# A nanobody against a UspA-like protein

A lone tyrosine stands out among the glutamates, alanines and isoleucines of a mostly helical site on this universal stress protein UspA-like protein from Halovivax. The binder was a nanobody, numbered here sequentially along its chain. Every structure and binding outcome below was predicted by computer, not measured.

Target sequence: MYDAILAATDGSDGAAAALEHAIALGETTGATVHVVTVVESTDNPMKFGTAEVDELNRAAEEIVDEIVDAYDGEGVDITGDVRRGRPSEALRAYAEEADVDLIVVGERGAGGVAGALLGSTADRLSRTATVPVTVVPVEAE

Starting nanobody: QVQLVESGGGLVQVGGSLRLSCVVSGSVRRVITVGWYRQAPGKRREMVADITRSGFLIYAGSVKGRFTISRDNAKKTSYLQMNNVKPEDTGVYYCRLWLLRIYWGQGTQVTVSS

Computed backbone of the complex, before any changes:
């Protein structure tokens, strides 16, 4: 039984599959689904790089809000958040803060709106997370 | 069930304009985004422009100020207006629809020549 499920998304095919799986689990178990997007920040402290990260963060917030709105009133408790940093570290921190019982991520999916890297993130999470991690495969059709 | 058909691709001169269309057929519910992606030879598919259900516009930095995404909900059609095109805009342009799952069109070729 799960009370809180973390679904990591970057808008890729893999992240969409992961989200669909997490939503189905939330509907079945009554768990709250936390949709979290991590905007990987550059290590460039220049003002120009900061402005680009701020735009990506705003876009990520809009996407997360649209996902939450799409599922509003659909028999699942859903909430969204956007974090900055290294994806695996940010997701682990979120899971601890929110007492998440399960982390759901896609098998792969680089190149989404937030630009997160799912393959290496899933690998790192599986080694460092203190809760179960489910990696959802990408299936066309 | 859901199908996406792109049109409007072709040859365009540097500095010229081209308008791509994507018609969505089938039942569409819980749309998160509709948008345009492109793939140049030997490169990964990249986002060009997206529009959320509420109308928030997202553009790749490389096309900002030159391309405009829009939609006509009555016709179930999205548009990508490409102005001041450059050689690096050459590629196959795909319509993308994100519901619960992501759907892609077959792609339409855009070639920019001098």
């Amino acid at each position: 039984m799960y009370d809180a499920i973390l679904a990591a998304t970057d808008g890729s095919d893999g992240a969409a599959a992961a989200l669909e799986h997490a939503i189905a689990l939330g509907e079945t178990t009554g768990a709250t689904v936390h949709v979290v997007t991590v905007v990987e920040s550059t290590d460039n402290p220049m003002k120009f790089g900061t402005a680009e990260v701020d735009e990506l963060n705003r876009a990520a917030e809009e996407i997360v809000d649209e996902i939450v709105d799409a599922y509003d009133g659909e028999g699942v408790d859903i909430t969204g958040d956007v974090r900055r940093g290294r994806p695996s570290e940010a997701l682990r921190a979120y899971a601890e803060e929110a007492d998440v019982d399960l982390i759901v991520v896609g098998e792969r999916g680089a190149g989404g709106v937030a630009g997160a890297l799912l393959g290496s993130t899933a690998d790192r999470l599986s080694r460092t997370a203190t809760v179960p991690v489910t990696v959802v495969p990408v299936e066309a059709e | 069930q859901v199908q996406l058909v792109e049109s409007g691709g072709g040859l365009v001169q540097v500095g010229g304009s081209l308008r791509l269309s994507c018609v969505v057929s089938g039942s569409v519910r819980r749309v998160i985004t509709v948008g345009w992606y492109r793939q140049a030879p030997g490169k990964r598919r990249e986002m060009v422009a997206d529009i959320t259900r509420s109308g928030f516009l997202i553009y790749a930095g490389s096309v900002k100020g030159r391309f405009t995404i829009s939609r006509d909900n009555a016709k179930k059609t999205s548009y990508l207006q490409m102005n001041n095109v450059k050689p690096e805009d050459t590629g196959v342009y795909y319509c993308r629809l994100w519901l619960l799952r992501i759907y892609w069109g077959q792609g339409t070729q855009v070639t920019v020549s001098s």

In the starting model, the nanobody's CDR2 lay along the target helix bearing A59, E62, I63 and E66. In CDR3, W98 nestled against target G11, A16, I63 and I67. Each round mutated the incumbent, the best design so far, and was compared with it. Mutations always refer to the nanobody.

## CDR1 and CDR2 along the helix

Round 1 made R30→N in CDR1, where the arginine formed a salt bridge with target E74. Computed binding was essentially unchanged, and the incumbent stayed. The asparagine rested on target A70 instead, suggesting that this salt bridge was worth little or was easily compensated.

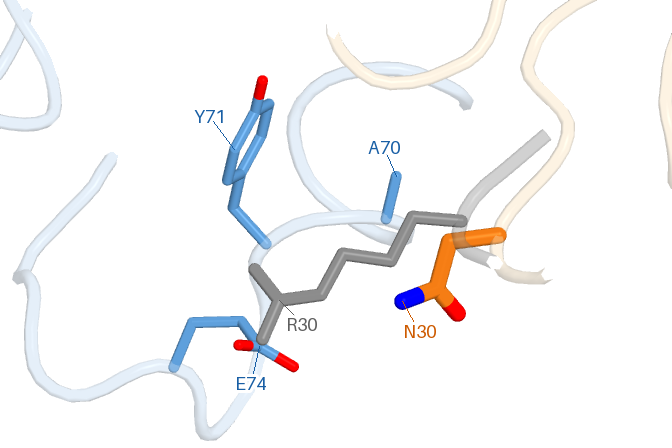
R30→N near target A70, Y71 and E74, with the old side chain gray, the new one orange and target residues blue. Dashes in these pictures mark polar contacts in a single prediction; the description keeps to bonds found in a majority of the models.

Round 2 combined R30→V/R53→Y/F56→I. Besides R30's link to E74, this involved two CDR2 residues: R53 grazed target E66 and D69, and F56 lay against A59 and E62. The calculation disfavored the set. No reliable pose emerged, so no single mutation could be blamed.

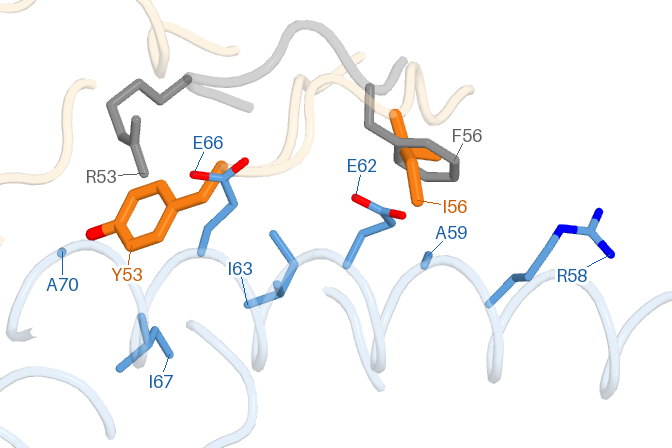
R53→Y and F56→I overlaid on the earlier pose, near target A59, E62 and E66.

Round 3 tried I58→V, shortening a CDR2 side chain that packed against target A59 and I63. Computed binding went down, and the pose became uncertain. Valine has one carbon fewer and may have left this hydrophobic patch underfilled.

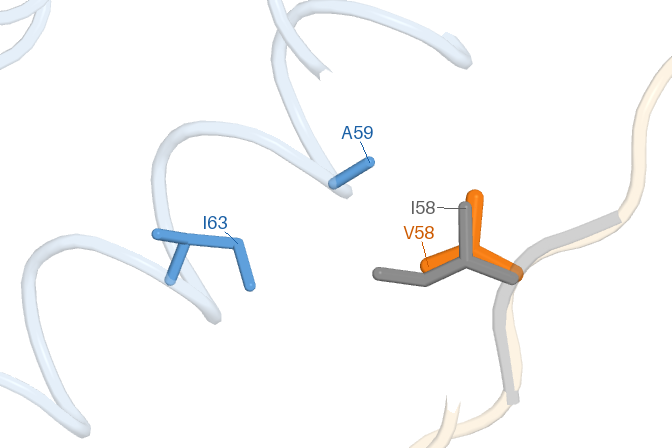
I58→V overlaid on the earlier pose, beside target A59 and I63.

Round 4 made D50→G at a CDR2 residue with no consistent target contact. It was computed to be unfavorable and gave no dependable pose. The contacts did not explain this, though glycine may have loosened the nanobody's own structure.

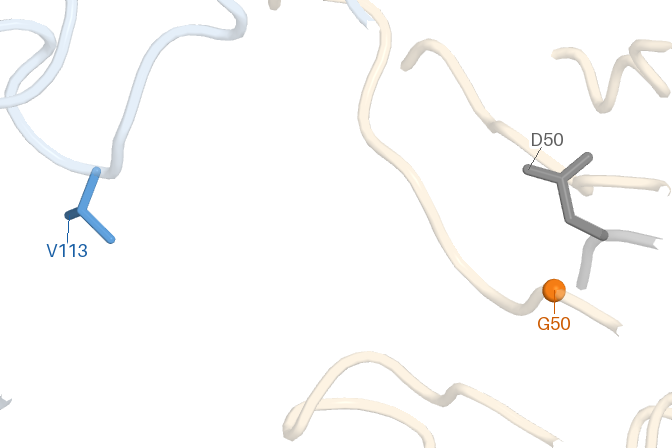
D50→G, with target V113 nearby.

## CDR3 and the acidic surface around E20

Round 5 tested R101→S in CDR3, where the arginine lay against target E20 and formed a salt bridge with it. The calculation was indifferent, so the incumbent remained. Serine hydrogen-bonded to the same glutamate, apparently an adequate substitute.

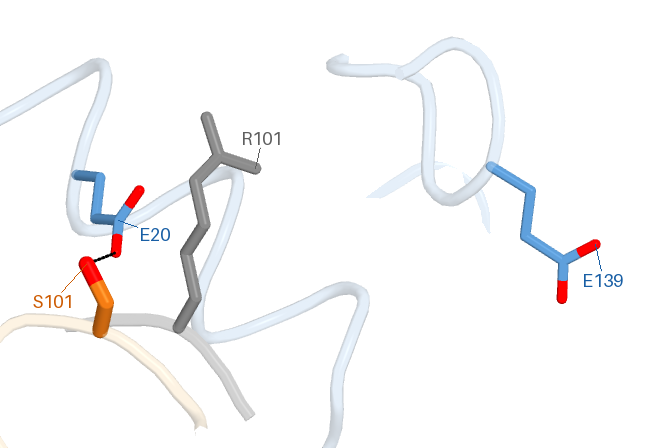
R101→S near target E20 and E139.

Round 6 combined R30→N/R53→Y/L100→R. R30 paired with target E74, R53 brushed E66 and D69, and L100 in CDR3 leaned on Y71. Computed binding rose sharply, and this became the incumbent.

N30 now sat on target A70, Y53 packed against E66, and R100 formed a salt bridge with E20, while the neighboring R101 merely skimmed A16. Arginine plausibly suited this acidic surface better than leucine, and a tyrosine ring can lie along a glutamate's carbon chain. R30→N alone had been neutral, but the gain could not be divided among the mutations.

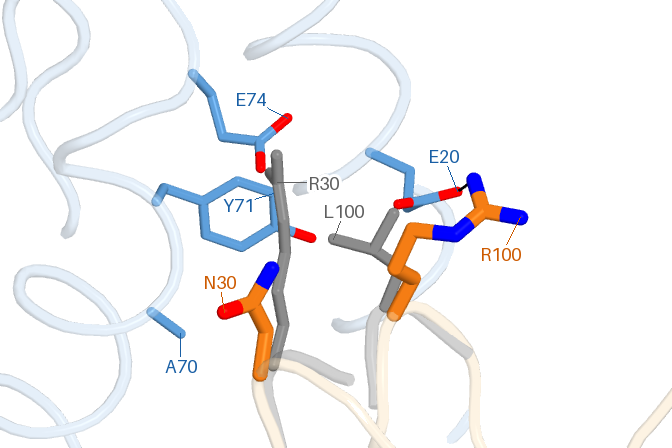
L100→R and R30→N among target E20, A70, Y71 and E74.

## The helix face and the flanking loops

Round 7 introduced V31→I/F56→Y/R101→Y. V31 in CDR1 lightly touched target E66, F56 covered R58, A59 and E62, and R101 grazed A16. The calculation strongly disfavored the combination. Without a trustworthy pose, the cause remained open.

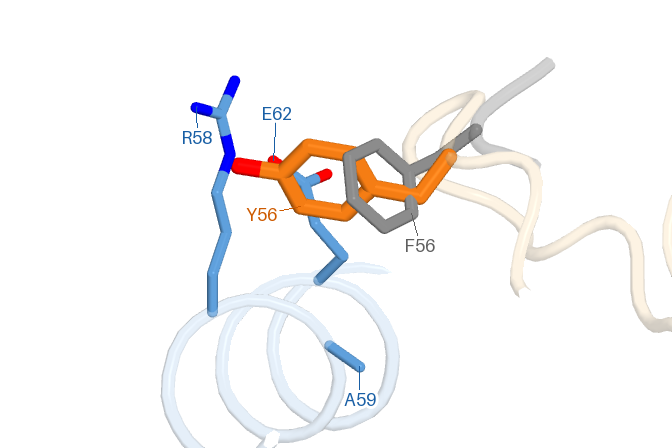
F56→Y overlaid on the earlier pose, beside target R58, A59 and E62.

Round 8 made Y53→R/I58→R/R101→S, replacing residues that met target E66, the A59 and I63 patch, and, faintly, A16. Computed binding fell steeply, and no pose was convincing. Placing a charge on the hydrophobic patch was a likely cost, although the mutations were not separated.

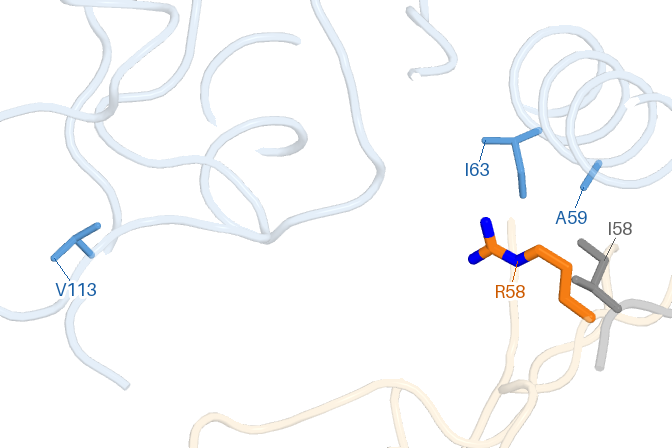
I58→R near target A59, I63 and V113.

Round 9 isolated F56→Y, on the ring that covered target R58, A59 and E62. It was computed to be neutral, and the incumbent kept its phenylalanine. Tyrosine met the same residues, so the hydroxyl seemed tolerated and was unlikely to explain round 7 by itself.

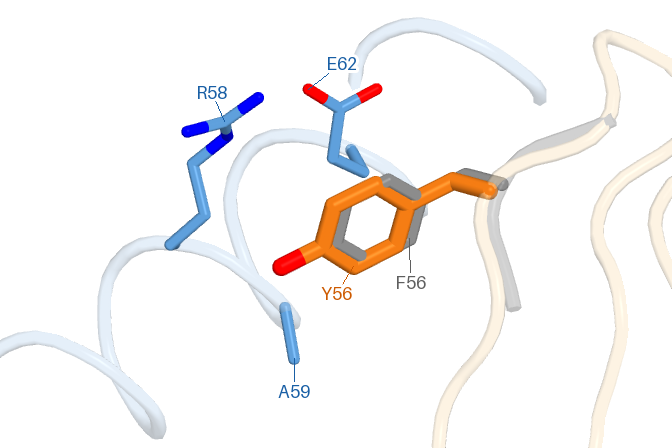
F56→Y against target R58, A59 and E62.

Round 10 tried N30→R/I58→L/R100→S. N30 rested on target A70, I58 on A59 and I63, and R100 paired with E20. The set was computed to be highly unfavorable. R30 reached D69 and A70, but L58 lost I63, and S100 only brushed A16, E20 and Y71. Both the missing salt bridge and leucine's different branching could have contributed.

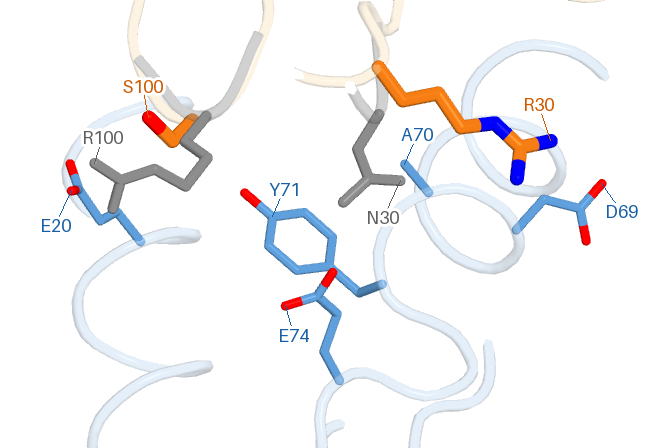
R100→S and N30→R near target E20, D69, A70, Y71 and E74.

Round 11 combined T33→S/Y53→R/R100→L. T33 in CDR1 grazed target I63, Y53 lay on E66, and R100 engaged E20. Computed binding dropped sharply, leaving no reliable pose. Two of these mutations undid changes from round 6, which fitted a role for Y53, R100 or both, though T33→S clouded the comparison.

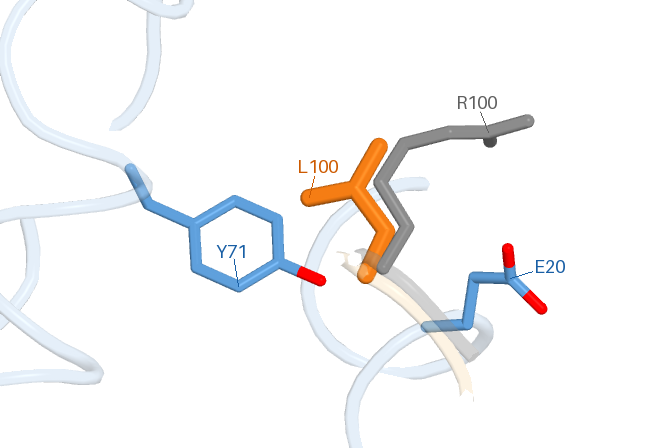
R100→L near target E20 and Y71.

## CDR3 and CDR1 around Y71

Round 12 made L99→G, removing a CDR3 side chain that had no lasting target contact. The calculation favored it, and it was carried forward. G99 itself hardly touched target Y71, but N30 gained packing against that ring, and T52 in CDR2 gained a hydrogen bond to E66. The benefit was probably indirect, with a smaller, more flexible residue letting the loops settle.

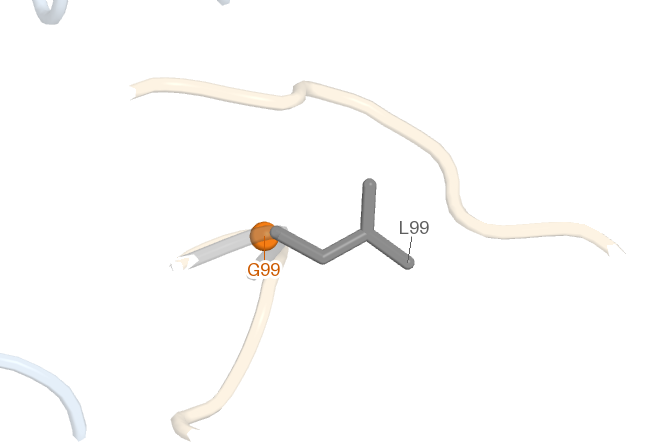
L99→G, with no target residue close enough to be drawn.

Round 13 tested G99→K/R100→S/R101→T. G99 skimmed target Y71, R100 now formed salt bridges with E20 and E74, and R101 had no steady partner. Computed binding went down. S100 kept only glancing contacts, and neither K99 nor T101 engaged the target. N30 also lost its hold on A70 and Y71, and T52 its hydrogen bond to E66. Losing the arginine at 100, the glycine at 99 or both could account for the decline.

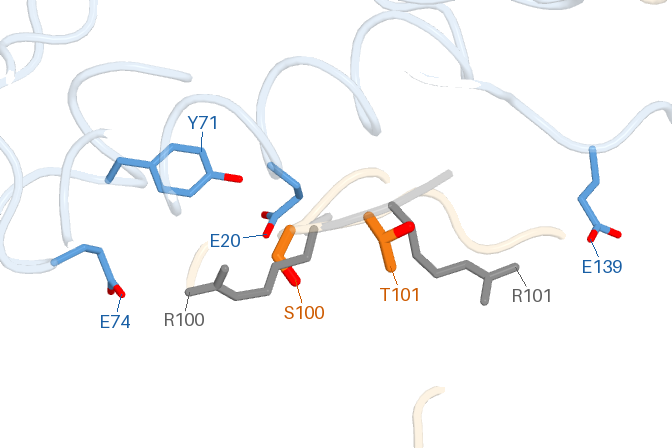
R100→S and R101→T near target E20, Y71, E74 and E139.

Round 14 made N30→Y. The asparagine packed against target Y71 and hydrogen-bonded to E74 and the backbone of A70. The mutation was disfavored by the calculation. Y30 hydrogen-bonded to E20 and Y71 and lay against A70 and Y71, but asparagine's hydrogen bonds were gone, as was the one from T52 to E66. The bulkier ring may have nudged the nanobody out of its fit, so new contacts did not guarantee a gain.

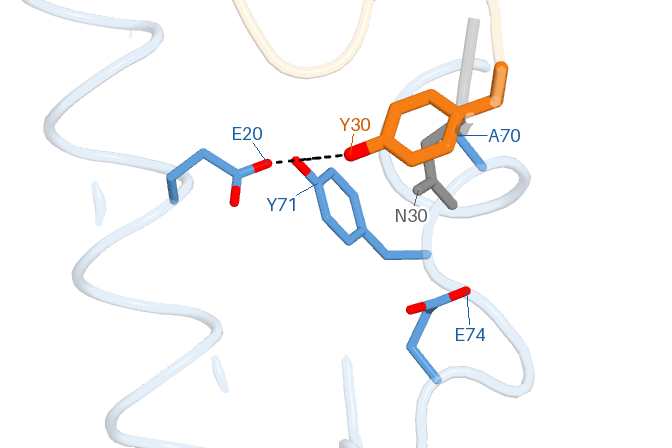
N30→Y among target E20, A70, Y71 and E74.

Round 15 tried R101→Y alone, at a position that still lacked a steady target contact. It was computed to be favorable and became the incumbent. Y101 packed against target E20, while R100 gave up its salt bridge to E74 and came to lie on Y71. With R100 already supplying charge, a ring seemed more useful here than another arginine. In hindsight, V31→I became the main suspect in round 7, although the background had since changed.

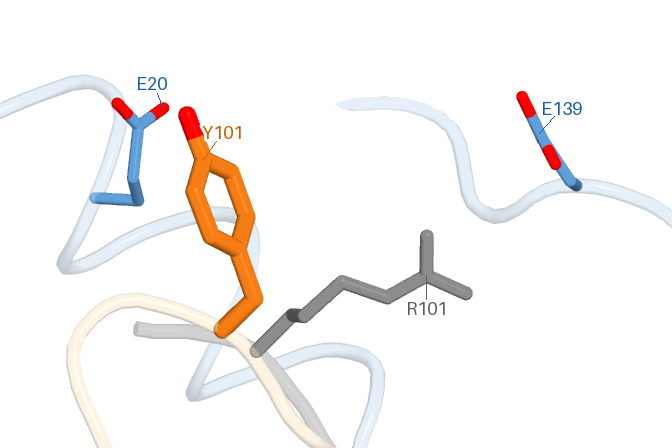
R101→Y near target E20 and E139.

Round 16 made R29→W in CDR1, where the arginine formed a salt bridge with target E74. Computed binding fell steeply. W29 packed against Y71 and E74, but both N30 and R100 lost their packing on Y71, and R100 swapped a salt bridge with E27 for one with E74. The large neutral ring probably displaced its neighbors as well as removing a charge pair.

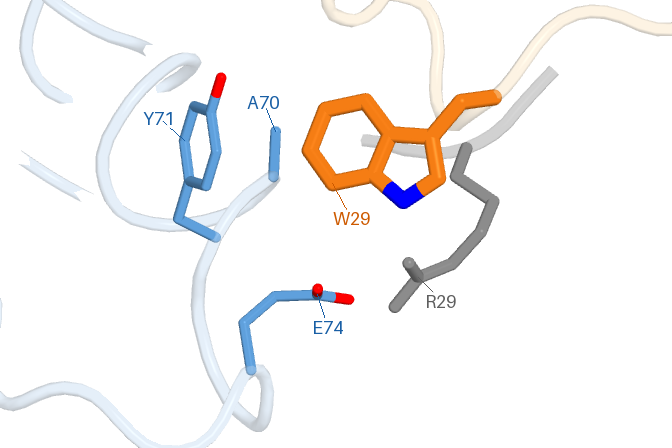
R29→W near target A70, Y71 and E74.

## The whole interface

The best design was the incumbent from round 15, carrying R30→N/R53→Y/L99→G/L100→R/R101→Y. Its computed binding was far above that of the starting nanobody, and its interface was modelled with confidence.

Final nanobody: QVQLVESGGGLVQVGGSLRLSCVVSGSVRNVITVGWYRQAPGKRREMVADITYSGFLIYAGSVKGRFTISRDNAKKTSYLQMNNVKPEDTGVYYCRLWGRYIYWGQGTQVTVSS

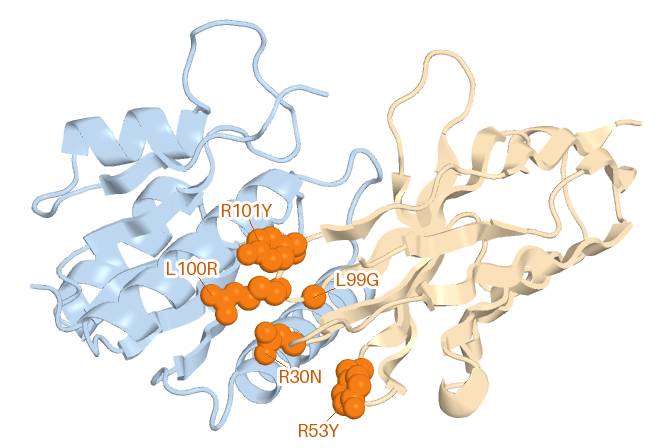
The final complex, with the target pale blue, the nanobody pale orange and the side chains that differ from the start as orange spheres.

The predictions favored a hydrophobic center ringed by partners for the target's acidic residues. In the center, nanobody W98, I32 and I58 covered target A16, I63 and I67. Along the helix, F56 lay on A59 and E62, while T52, Y53 and S54 engaged E66. At the rim, nanobody R96 paired with target D13, and K64 with E55. Of these nanobody residues, only those at 53, 56 and 58 were varied.

Among the side chains tried, the calculation preferred isoleucine at 58 and accepted either phenylalanine or tyrosine at 56. In CDR3, it favored glycine at 99 and designs with arginine at 100 reaching target E20 and E27, flanked by tyrosine at 101. In CDR1, it favored arginine at 29 for target E74 and a compact asparagine at 30 beside A70 and Y71.

The predictions argued against bulky rings at 29 or 30, shortening I58, and replacing D50 with glycine. Every combination that removed R100 was also disfavored. Positive charge appeared to suit this acidic target only where it was well placed.